# Substitutions in a minibinder against a Micromonospora PfkB-domain protein

The binder covered a surface made up of the target's N-terminal strand, the loop that follows it, and the faces of nearby helices. The target was a carbohydrate kinase PfkB domain-containing protein from Micromonospora sp., and the binder was a 71-residue miniprotein. All structures and outcomes below came from computation, and none was measured experimentally.

Target sequence: MTFDPNARPAITPDVAQVLPRVERLVRLSDVVKVSDEDLGWYHPGADPVEVARAWTASGPVLVVVTRGADGSVLVRGDEVVTVPGVPVTVADTIGAGDTFMGALIDALVGLGAHGPTARGARRTEPGELRRAASRSASAAAITVSRPGADPPTPAELDAATQAATA

Starting binder sequence: MREYLRIVAEGGVYGALYRLFGRYIAAVSLDPSFPANSDPDMLKAFDTREEAERAMKRVIEIARSVFYEDR

In silico complex, binder last:
Amino acid sequence: MTFDPNARPAITPDVAQVLPRVERLVRLSDVVKVSDEDLGWYHPGADPVEVARAWTASGPVLVVVTRGADGSVLVRGDEVVTVPGVPVTVADTIGAGDTFMGALIDALVGLGAHGPTARGARRTEPGELRRAASRSASAAAITVSRPGADPPTPAELDAATQAATA
Amino acid sequence: MREYLRIVAEGGVYGALYRLFGRYIAAVSLDPSFPANSDPDMLKAFDTREEAERAMKRVIEIARSVFYEDR
């Protein structure tokens, strides 16, 4: 199971009530993706990477902290893999998190010999994990550059990834 | 635009079934604007629609249990 503990203050305004429930879902999840802004709402003043480490100790094999234009950080136990941001003019942020997650799941299933997502997340070497996350960031960048929840096709994503590879 | 194969709502949990990157996604959110205007909170990917449809009930039940039932 993949979980994105989106902060939803209009629905769940009391962090003290919602945080234990969020952390229970984190413990049940294989992969967690969370923005640094949402982590700041859940754990004010905490280092997002240290929160992510604590979360990987509780159950998930991989926690991804997204930072928007500043990229993302993948945490797997004591391993930390950083990924640069993809510059983009934002038209619509709807679908960005979903697209990142979908692209990451697809990459991890492939790298895990088409097994469960957790298998790929556990077994993938750091360099391959960085490439998977960079591809996912490119997919999210394409989605936010256009109206609606409009994810890239695999061909669009491949073309964007080739252009970004240095 | 994303096309949804199924949209459901049950007890404050909002679910959708759809395709993404060649997989069938069973996804839920606590936000009533899901799927049209917000991203999911939980999702699981499957190779077949039948697997995703069977799992949708379970993903909804997990979310309800965690967020609306104490302990």
């Amino acid at each position: 199971m993949t979980f994105d503990p989106n902060a939803r203050p209009a629905i769940t305004p009391d962090v003290a009530q919602v945080l234990p429930r969020v952390e229970r879902l984190v413990r049940l999840s294989d992969v967690v993706k969370v923005s640094d802004e949402d982590l700041g709402w859940y754990h004010p003043g905490a280092d997002p990477v240290e929160v992510a480490r604590a979360w990987t100790a509780s159950g998930p094999v991989l926690v991804v902290v997204t930072r928007g234009a500043d990229g993302s950080v993948l945490v797997r136990g004591d391993e930390v893999v950083t990924v640069p941001g993809v510059p983009v003019t934002v038209a619509d942020t709807i679908g960005a998190g979903d697209t990142f997650m979908g692209a990451l799941i697809d990459a991890l299933v492939g790298l895990g010999a088409h097994g469960p997502t957790a298998r790929g997340a556990r077994r993938t070497e750091p360099g391959e994990l960085r490439r998977a996350a960079s591809r996912s960031a490119s997919a999210a960048a394409i989605t936010v550059s256009r109206p609606g929840a409009d994810p890239p096709t695999p061909a669009e994503l491949d073309a964007a990834t080739q252009a970004a590879t240095a | 635009m994303r096309e949804y194969l199924r949209i459901v709502a049950e007890g404050g949990v909002y679910g959708a079934l759809y395709r993404l990157f060649g997989r069938y996604i069973a996804a839920v959110s606590l936000d009533p604007s899901f799927p049209a205007n917000s991203d999911p909170d939980m999702l699981k990917a499957f190779d077949t629609r039948e697997e995703a449809e069977r799992a949708m009930k379970r993903v909804i039940e997990i979310a309800r249990s965690v967020f609306y039932e104490d302990r």

Each trial was compared with its parent, the best design up to that point. Substitutions always refer to the binder.

## Trial 1: S38P

S38P was expected to strengthen the complex. The loop serine had only grazed target R8 and I94, whereas proline packed against target I94 and A149, and neighboring binder D39 gained a salt bridge to target R8. The ring may have both supplied nonpolar surface and stiffened the loop. S38P was carried forward.

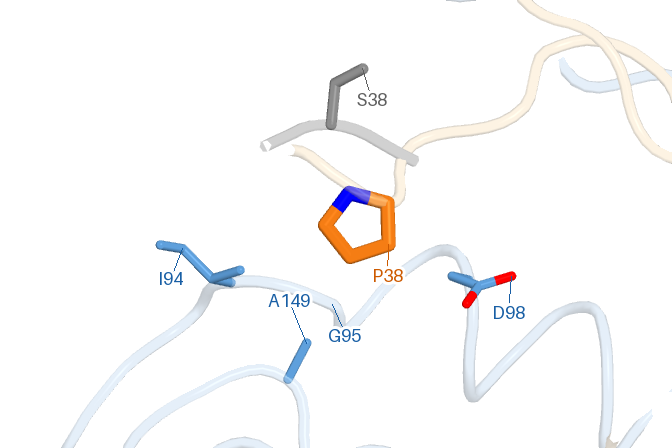
S38P near target I94, G95, D98 and A149, with the old binder laid onto the new pose; close-ups show the old side chain gray, the new one orange and target residues blue. The close-ups each come from a single predicted structure, whose polar contacts are dashed; a bond that most other predictions lack is treated as absent in the text.

## Trial 2: F21D

The predicted effect of F21D on binding was strongly unfavorable. The loop phenylalanine had rested on target G102, A103, D106, P152 and L157, and the variant could not be placed reliably on the target. Aspartate probably left this largely nonpolar patch uncovered while bringing a negative charge near target D106.

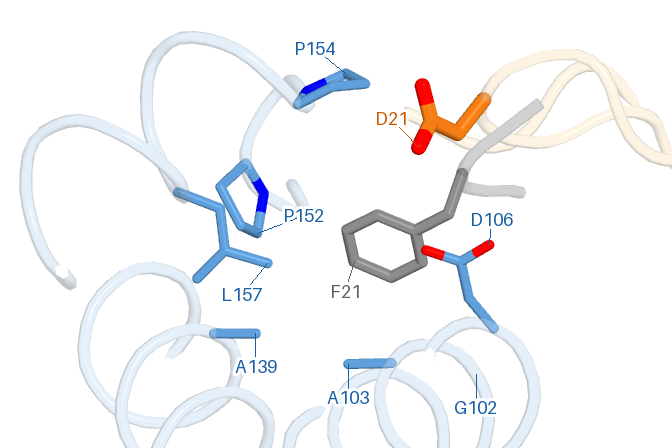
F21D laid onto the parent's pose, near target G102, A103, D106, P152 and L157.

## Trial 3: P40A and Y68L

Together, P40A and Y68L were predicted to make the binder less potent. Alanine kept the loop's backbone hydrogen bond to target N6 but lost proline's packing on target D98. At helix position 68, either residue merely brushed target R21. The contacts pointed toward position 40, although neither substitution was tested alone.

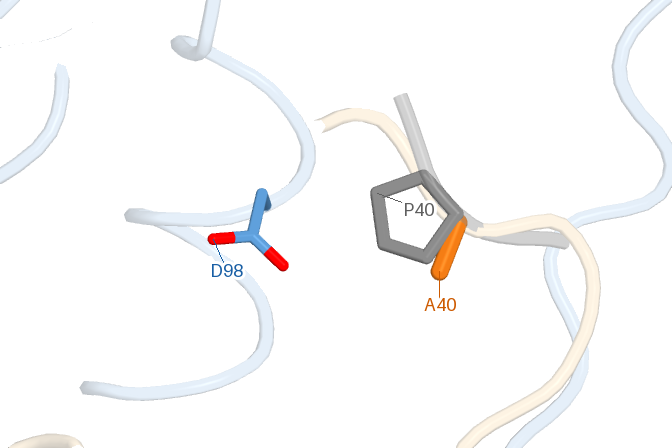
P40A beside target D98.

## Trial 4: D41Y

D41Y fared worse than the parent in the model. Both residues paired their strand backbone with target D4, but aspartate had also made a hydrogen bond to target N6 and a salt bridge to target R8. Tyrosine instead packed on target F3, P5, N6 and L25, which apparently did not compensate for those polar interactions.

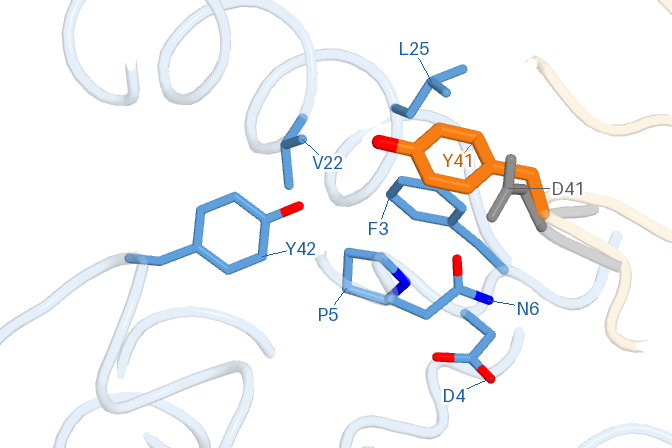
D41Y among target F3, D4, P5, N6 and L25.

## Trial 5: L30A

The calculation for L30A suggested poorer binding. The loop leucine had only skimmed target R8 and I11, and alanine made no lasting contact. Nearby binder D39 also lost its hydrogen bond and salt bridge to target R8, so the larger side chain may have helped shape the loop.

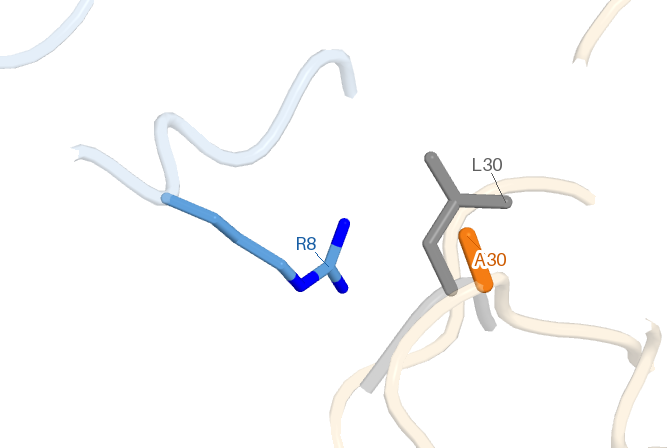
L30A beside target R8.

## Trial 6: R2E and Y68R

R2E with Y68R was expected to weaken the complex. Binder R2, in a loop, had formed a salt bridge with target D98, whereas glutamate found no stable partner. Helix position 68 remained peripheral, exchanging a faint contact with target R21 for one with I11. Charge reversal near an acidic residue was a plausible cause, but was not isolated.

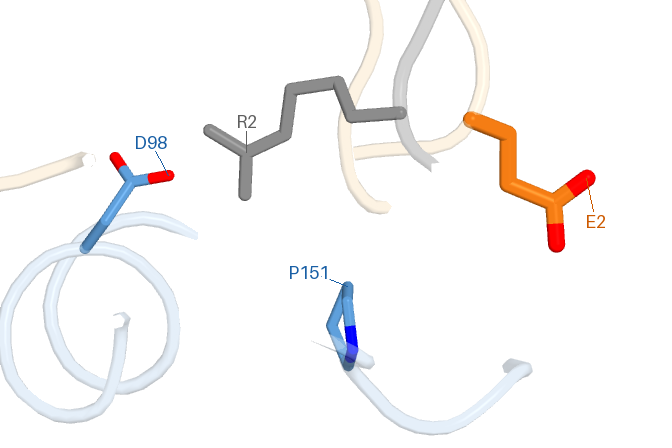
R2E near target D98 and P151.

## Trial 7: R23Y and P38D

The modelled effect of R23Y with P38D was unfavorable. At strand position 23, tyrosine replaced the salt bridge to target D106 with a hydrogen bond and lost the packing on target V109. Aspartate at 38 still packed on target I94 and A149, but lacked proline's rigidity. Either change could have been responsible.

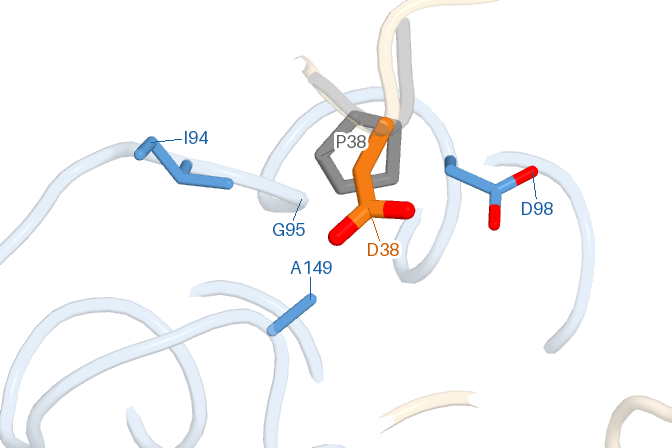
P38D near target I94, G95, D98 and A149.

## Trial 8: E69W

E69W was predicted to lower the binder's potency. The loop glutamate had hardly reached target R21, while tryptophan packed against it, and binder D39 lost its salt bridge to target R8. The local contacts did not explain the result.

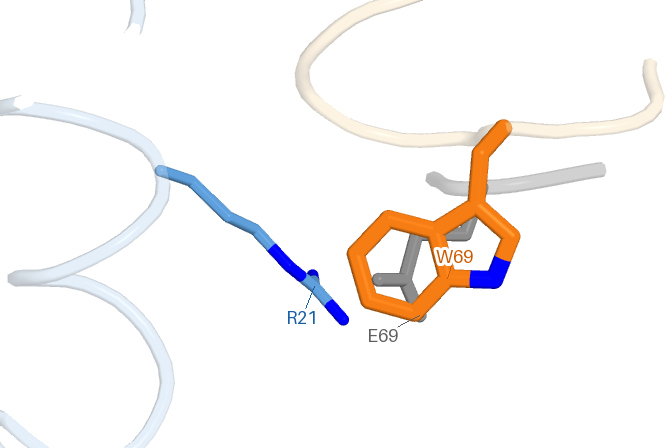
E69W beside target R21.

## Trial 9: L43Q

Relative to the parent, L43Q was computed to bind less well. Glutamine preserved the strand's backbone pairing with target T2 and the contact with target M101, but lost leucine's packing on target I105. A polar amide was probably a poor match for these hydrophobic neighbors.

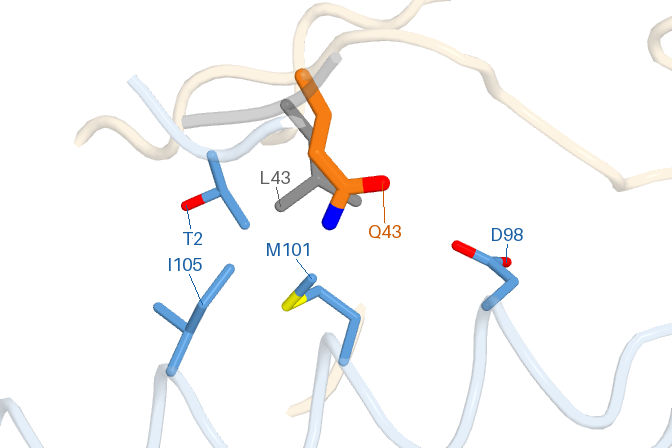
L43Q among target T2, D98, M101 and I105.

## Trial 10: D39W and V66E

Modelling D39W with V66E suggested far poorer binding. The variant had no dependable binding geometry. In the parent, loop residue D39 had engaged target R8 through its backbone and a salt bridge, and helix residue V66 had packed on target R21 and L25. Crowding by tryptophan or a charge against target L25 might have contributed.

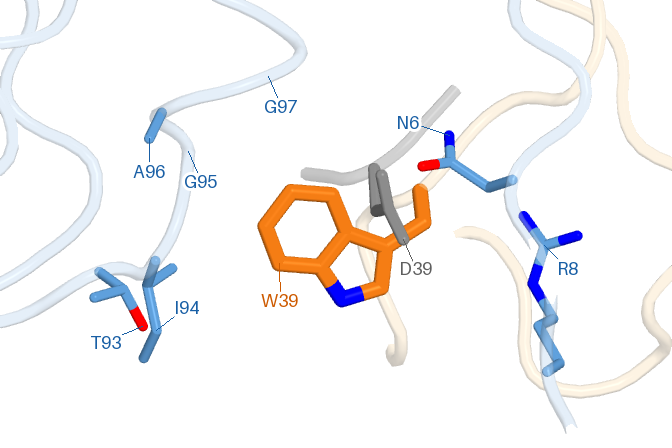
D39W near target N6, R8, I94, G95 and G97.

## Trial 11: L30F

L30F was expected to leave the complex about as strong as before. Phenylalanine exchanged leucine's faint contacts with target R8 and I11 for packing on target L25, while binder V66 and F67 lost contacts with target R21 and V22, respectively. Taken with L30A, this suggested that the position needed some bulk but gained little from more. Leucine was retained.

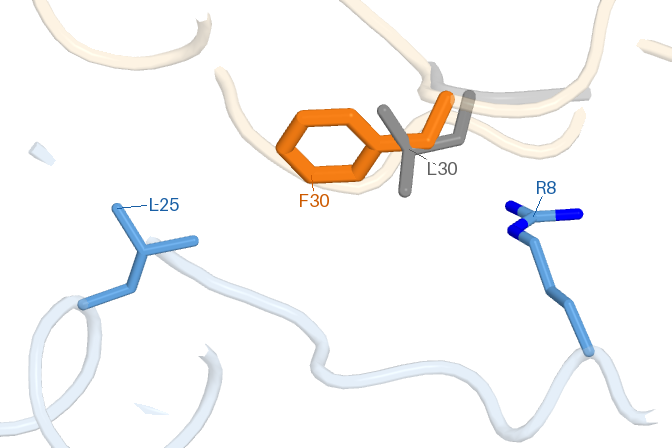
L30F near target R8 and L25.

## Trial 12: D39L

The predicted effect of D39L on binding was unfavorable. Leucine kept the backbone hydrogen bond to target R8 and packed on target N6, but could not form aspartate's salt bridge to R8. That attraction had apparently been worth more than the new packing and the relief of repulsion from target D4.

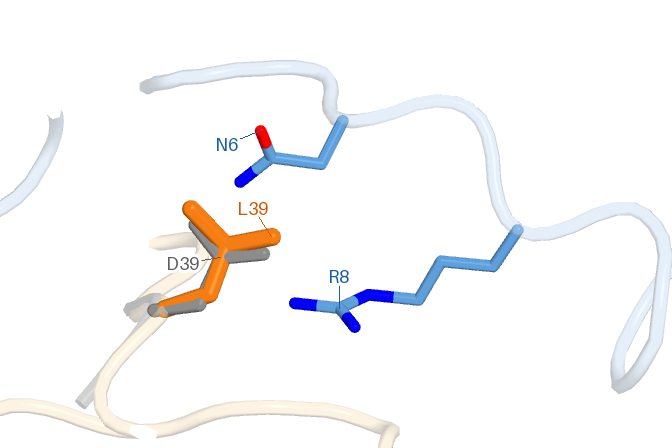
D39L near target N6 and R8.

## Trial 13: M42L

M42L was predicted to make the binder more potent. Both strand residues packed on target M1, F3 and L25, and the only new contact was between binder I62 and target M1. The less flexible leucine may have fitted this hydrophobic cluster better, though the contacts offered little explanation. M42L was carried forward.

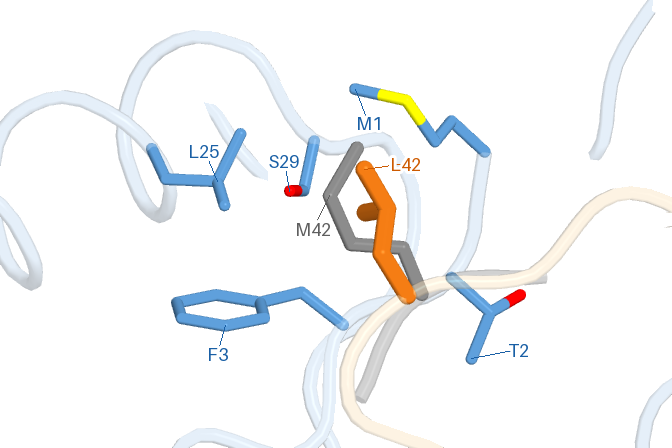
M42L among target M1, T2, F3 and L25.

## Trial 14: R23H, L43M and K44D

The combination of R23H, L43M and K44D outperformed the parent in the model. Histidine at 23 replaced the salt bridge to target D106 with a hydrogen bond and, unlike tyrosine earlier, stayed against target V109. Methionine at 43 kept the backbone pairing and the packing on target M101 and I105, and also reached target D98.

Further along that strand, K44 had scarcely met target M1, whereas aspartate hydrogen-bonded to the M1 backbone and to target H114. Binder A45 also gained a backbone hydrogen bond to H114. This extension of the interface may have helped, but no substitution could be credited individually. All three were carried forward.

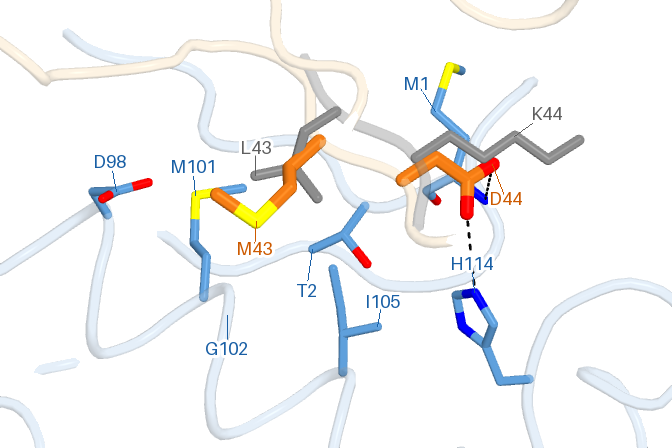
L43M and K44D near target M1, T2, M101, I105 and H114.

## Trial 15: L20R, L42V and R71A

The calculation for L20R, L42V and R71A suggested essentially unchanged binding. At strand position 20, arginine packed on target P151 as leucine had. The shorter valine at 42 kept target M1 but lost F3 and L25, while alanine at the binder's C-terminus removed a like-charge approach to target R21. Gains and losses may have cancelled, and the parent was retained.

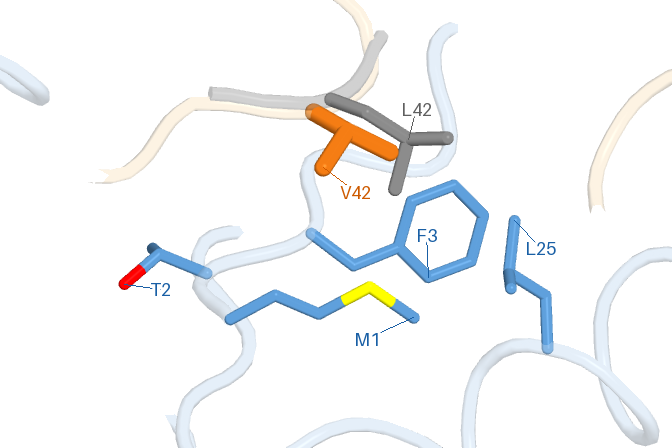
L42V near target M1, T2, F3 and L25.

## Trial 16: L20R and V59I

L20R with V59I was expected to strengthen the complex. This time arginine left target P151, hydrogen-bonded to the backbone of target G102 and formed a salt bridge with target D106. Binder F21 lost target G102 and A103 but gained P154. At helix position 59, isoleucine packed on target M1 as valine had. The new salt bridge was a plausible source of the gain, although V59I may have contributed. Both were carried forward.

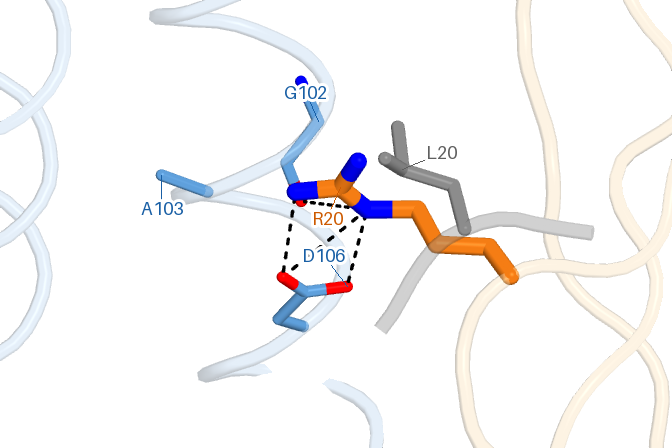
L20R near target G102, A103 and D106, with the old binder laid onto the new pose.

## Trial 17: P38A and V66A

The modelled effect of P38A with V66A was unfavorable. Alanine at 38 lost the packing that proline had by then made on target D98. Alanine at 66 kept target L25 but lost R21 and R24, and binder R20 switched its salt bridge from target D106 to D98. The smaller side chains may have loosened the fit, but their effects could not be separated.

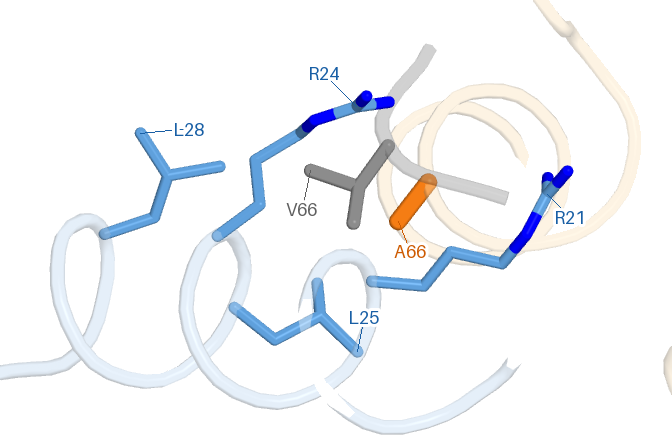
V66A near target R21, R24, L25 and L28.

## Trial 18: R20E

R20E was predicted to make the binder less potent. Arginine's hydrogen bond to target G102, its salt bridge to target D106 and its packing on both disappeared, and glutamate held no consistent contact. Repulsion from D106 was a likely reason.

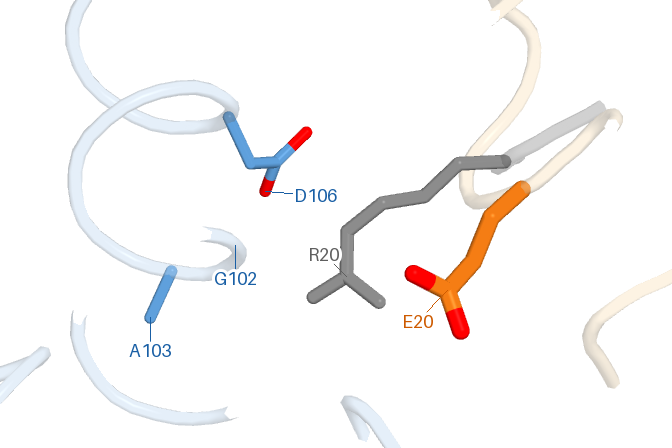
R20E near target G102, A103 and D106.

## The final design

The best design came from trial 16 and carried L20R, R23H, S38P, M42L, L43M, K44D and V59I. It was predicted to bind far better than the starting design, with a confidently modelled interface.

Final binder sequence: MREYLRIVAEGGVYGALYRRFGHYIAAVSLDPSFPANPDPDLMDAFDTREEAERAMKRIIEIARSVFYEDR

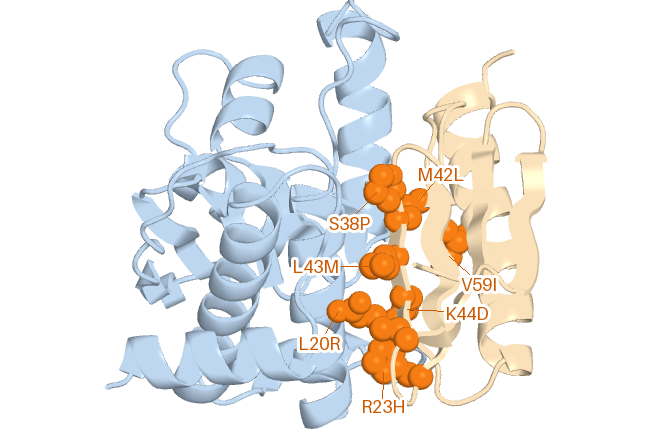
The final complex, with the target pale blue, the binder pale orange and side chains that differ from the start as orange spheres.

## What the target wanted from a binder

The predictions favored a binder strand, residues 41 to 44, paired with the target's N-terminus. It carried aspartate at 41 for target N6 and R8, leucine at 42 for target M1, F3 and L25, and a hydrophobic residue at 43 for target M101 and I105. The preceding loop did best with proline at 38 and aspartate at 39, although binder D39 ended up against target G95, G97 and D98 rather than R8. Binder position 30 suited leucine or phenylalanine.

On the target helix bearing D98 and D106, the predictions favored phenylalanine at binder position 21 and arginine over glutamate at 20. Support for binder R2, H23, P40, D44, I59 and V66 was less direct, because each was changed only alongside other residues.

The predictions argued against acidic side chains facing target D98 or D106, a polar residue at binder position 43, and hydrophobic replacements for the binder's aspartates at 39 and 41. Extra bulk was not enough in itself, since larger side chains at binder positions 30, 41 and 69 added packing without improving predicted binding.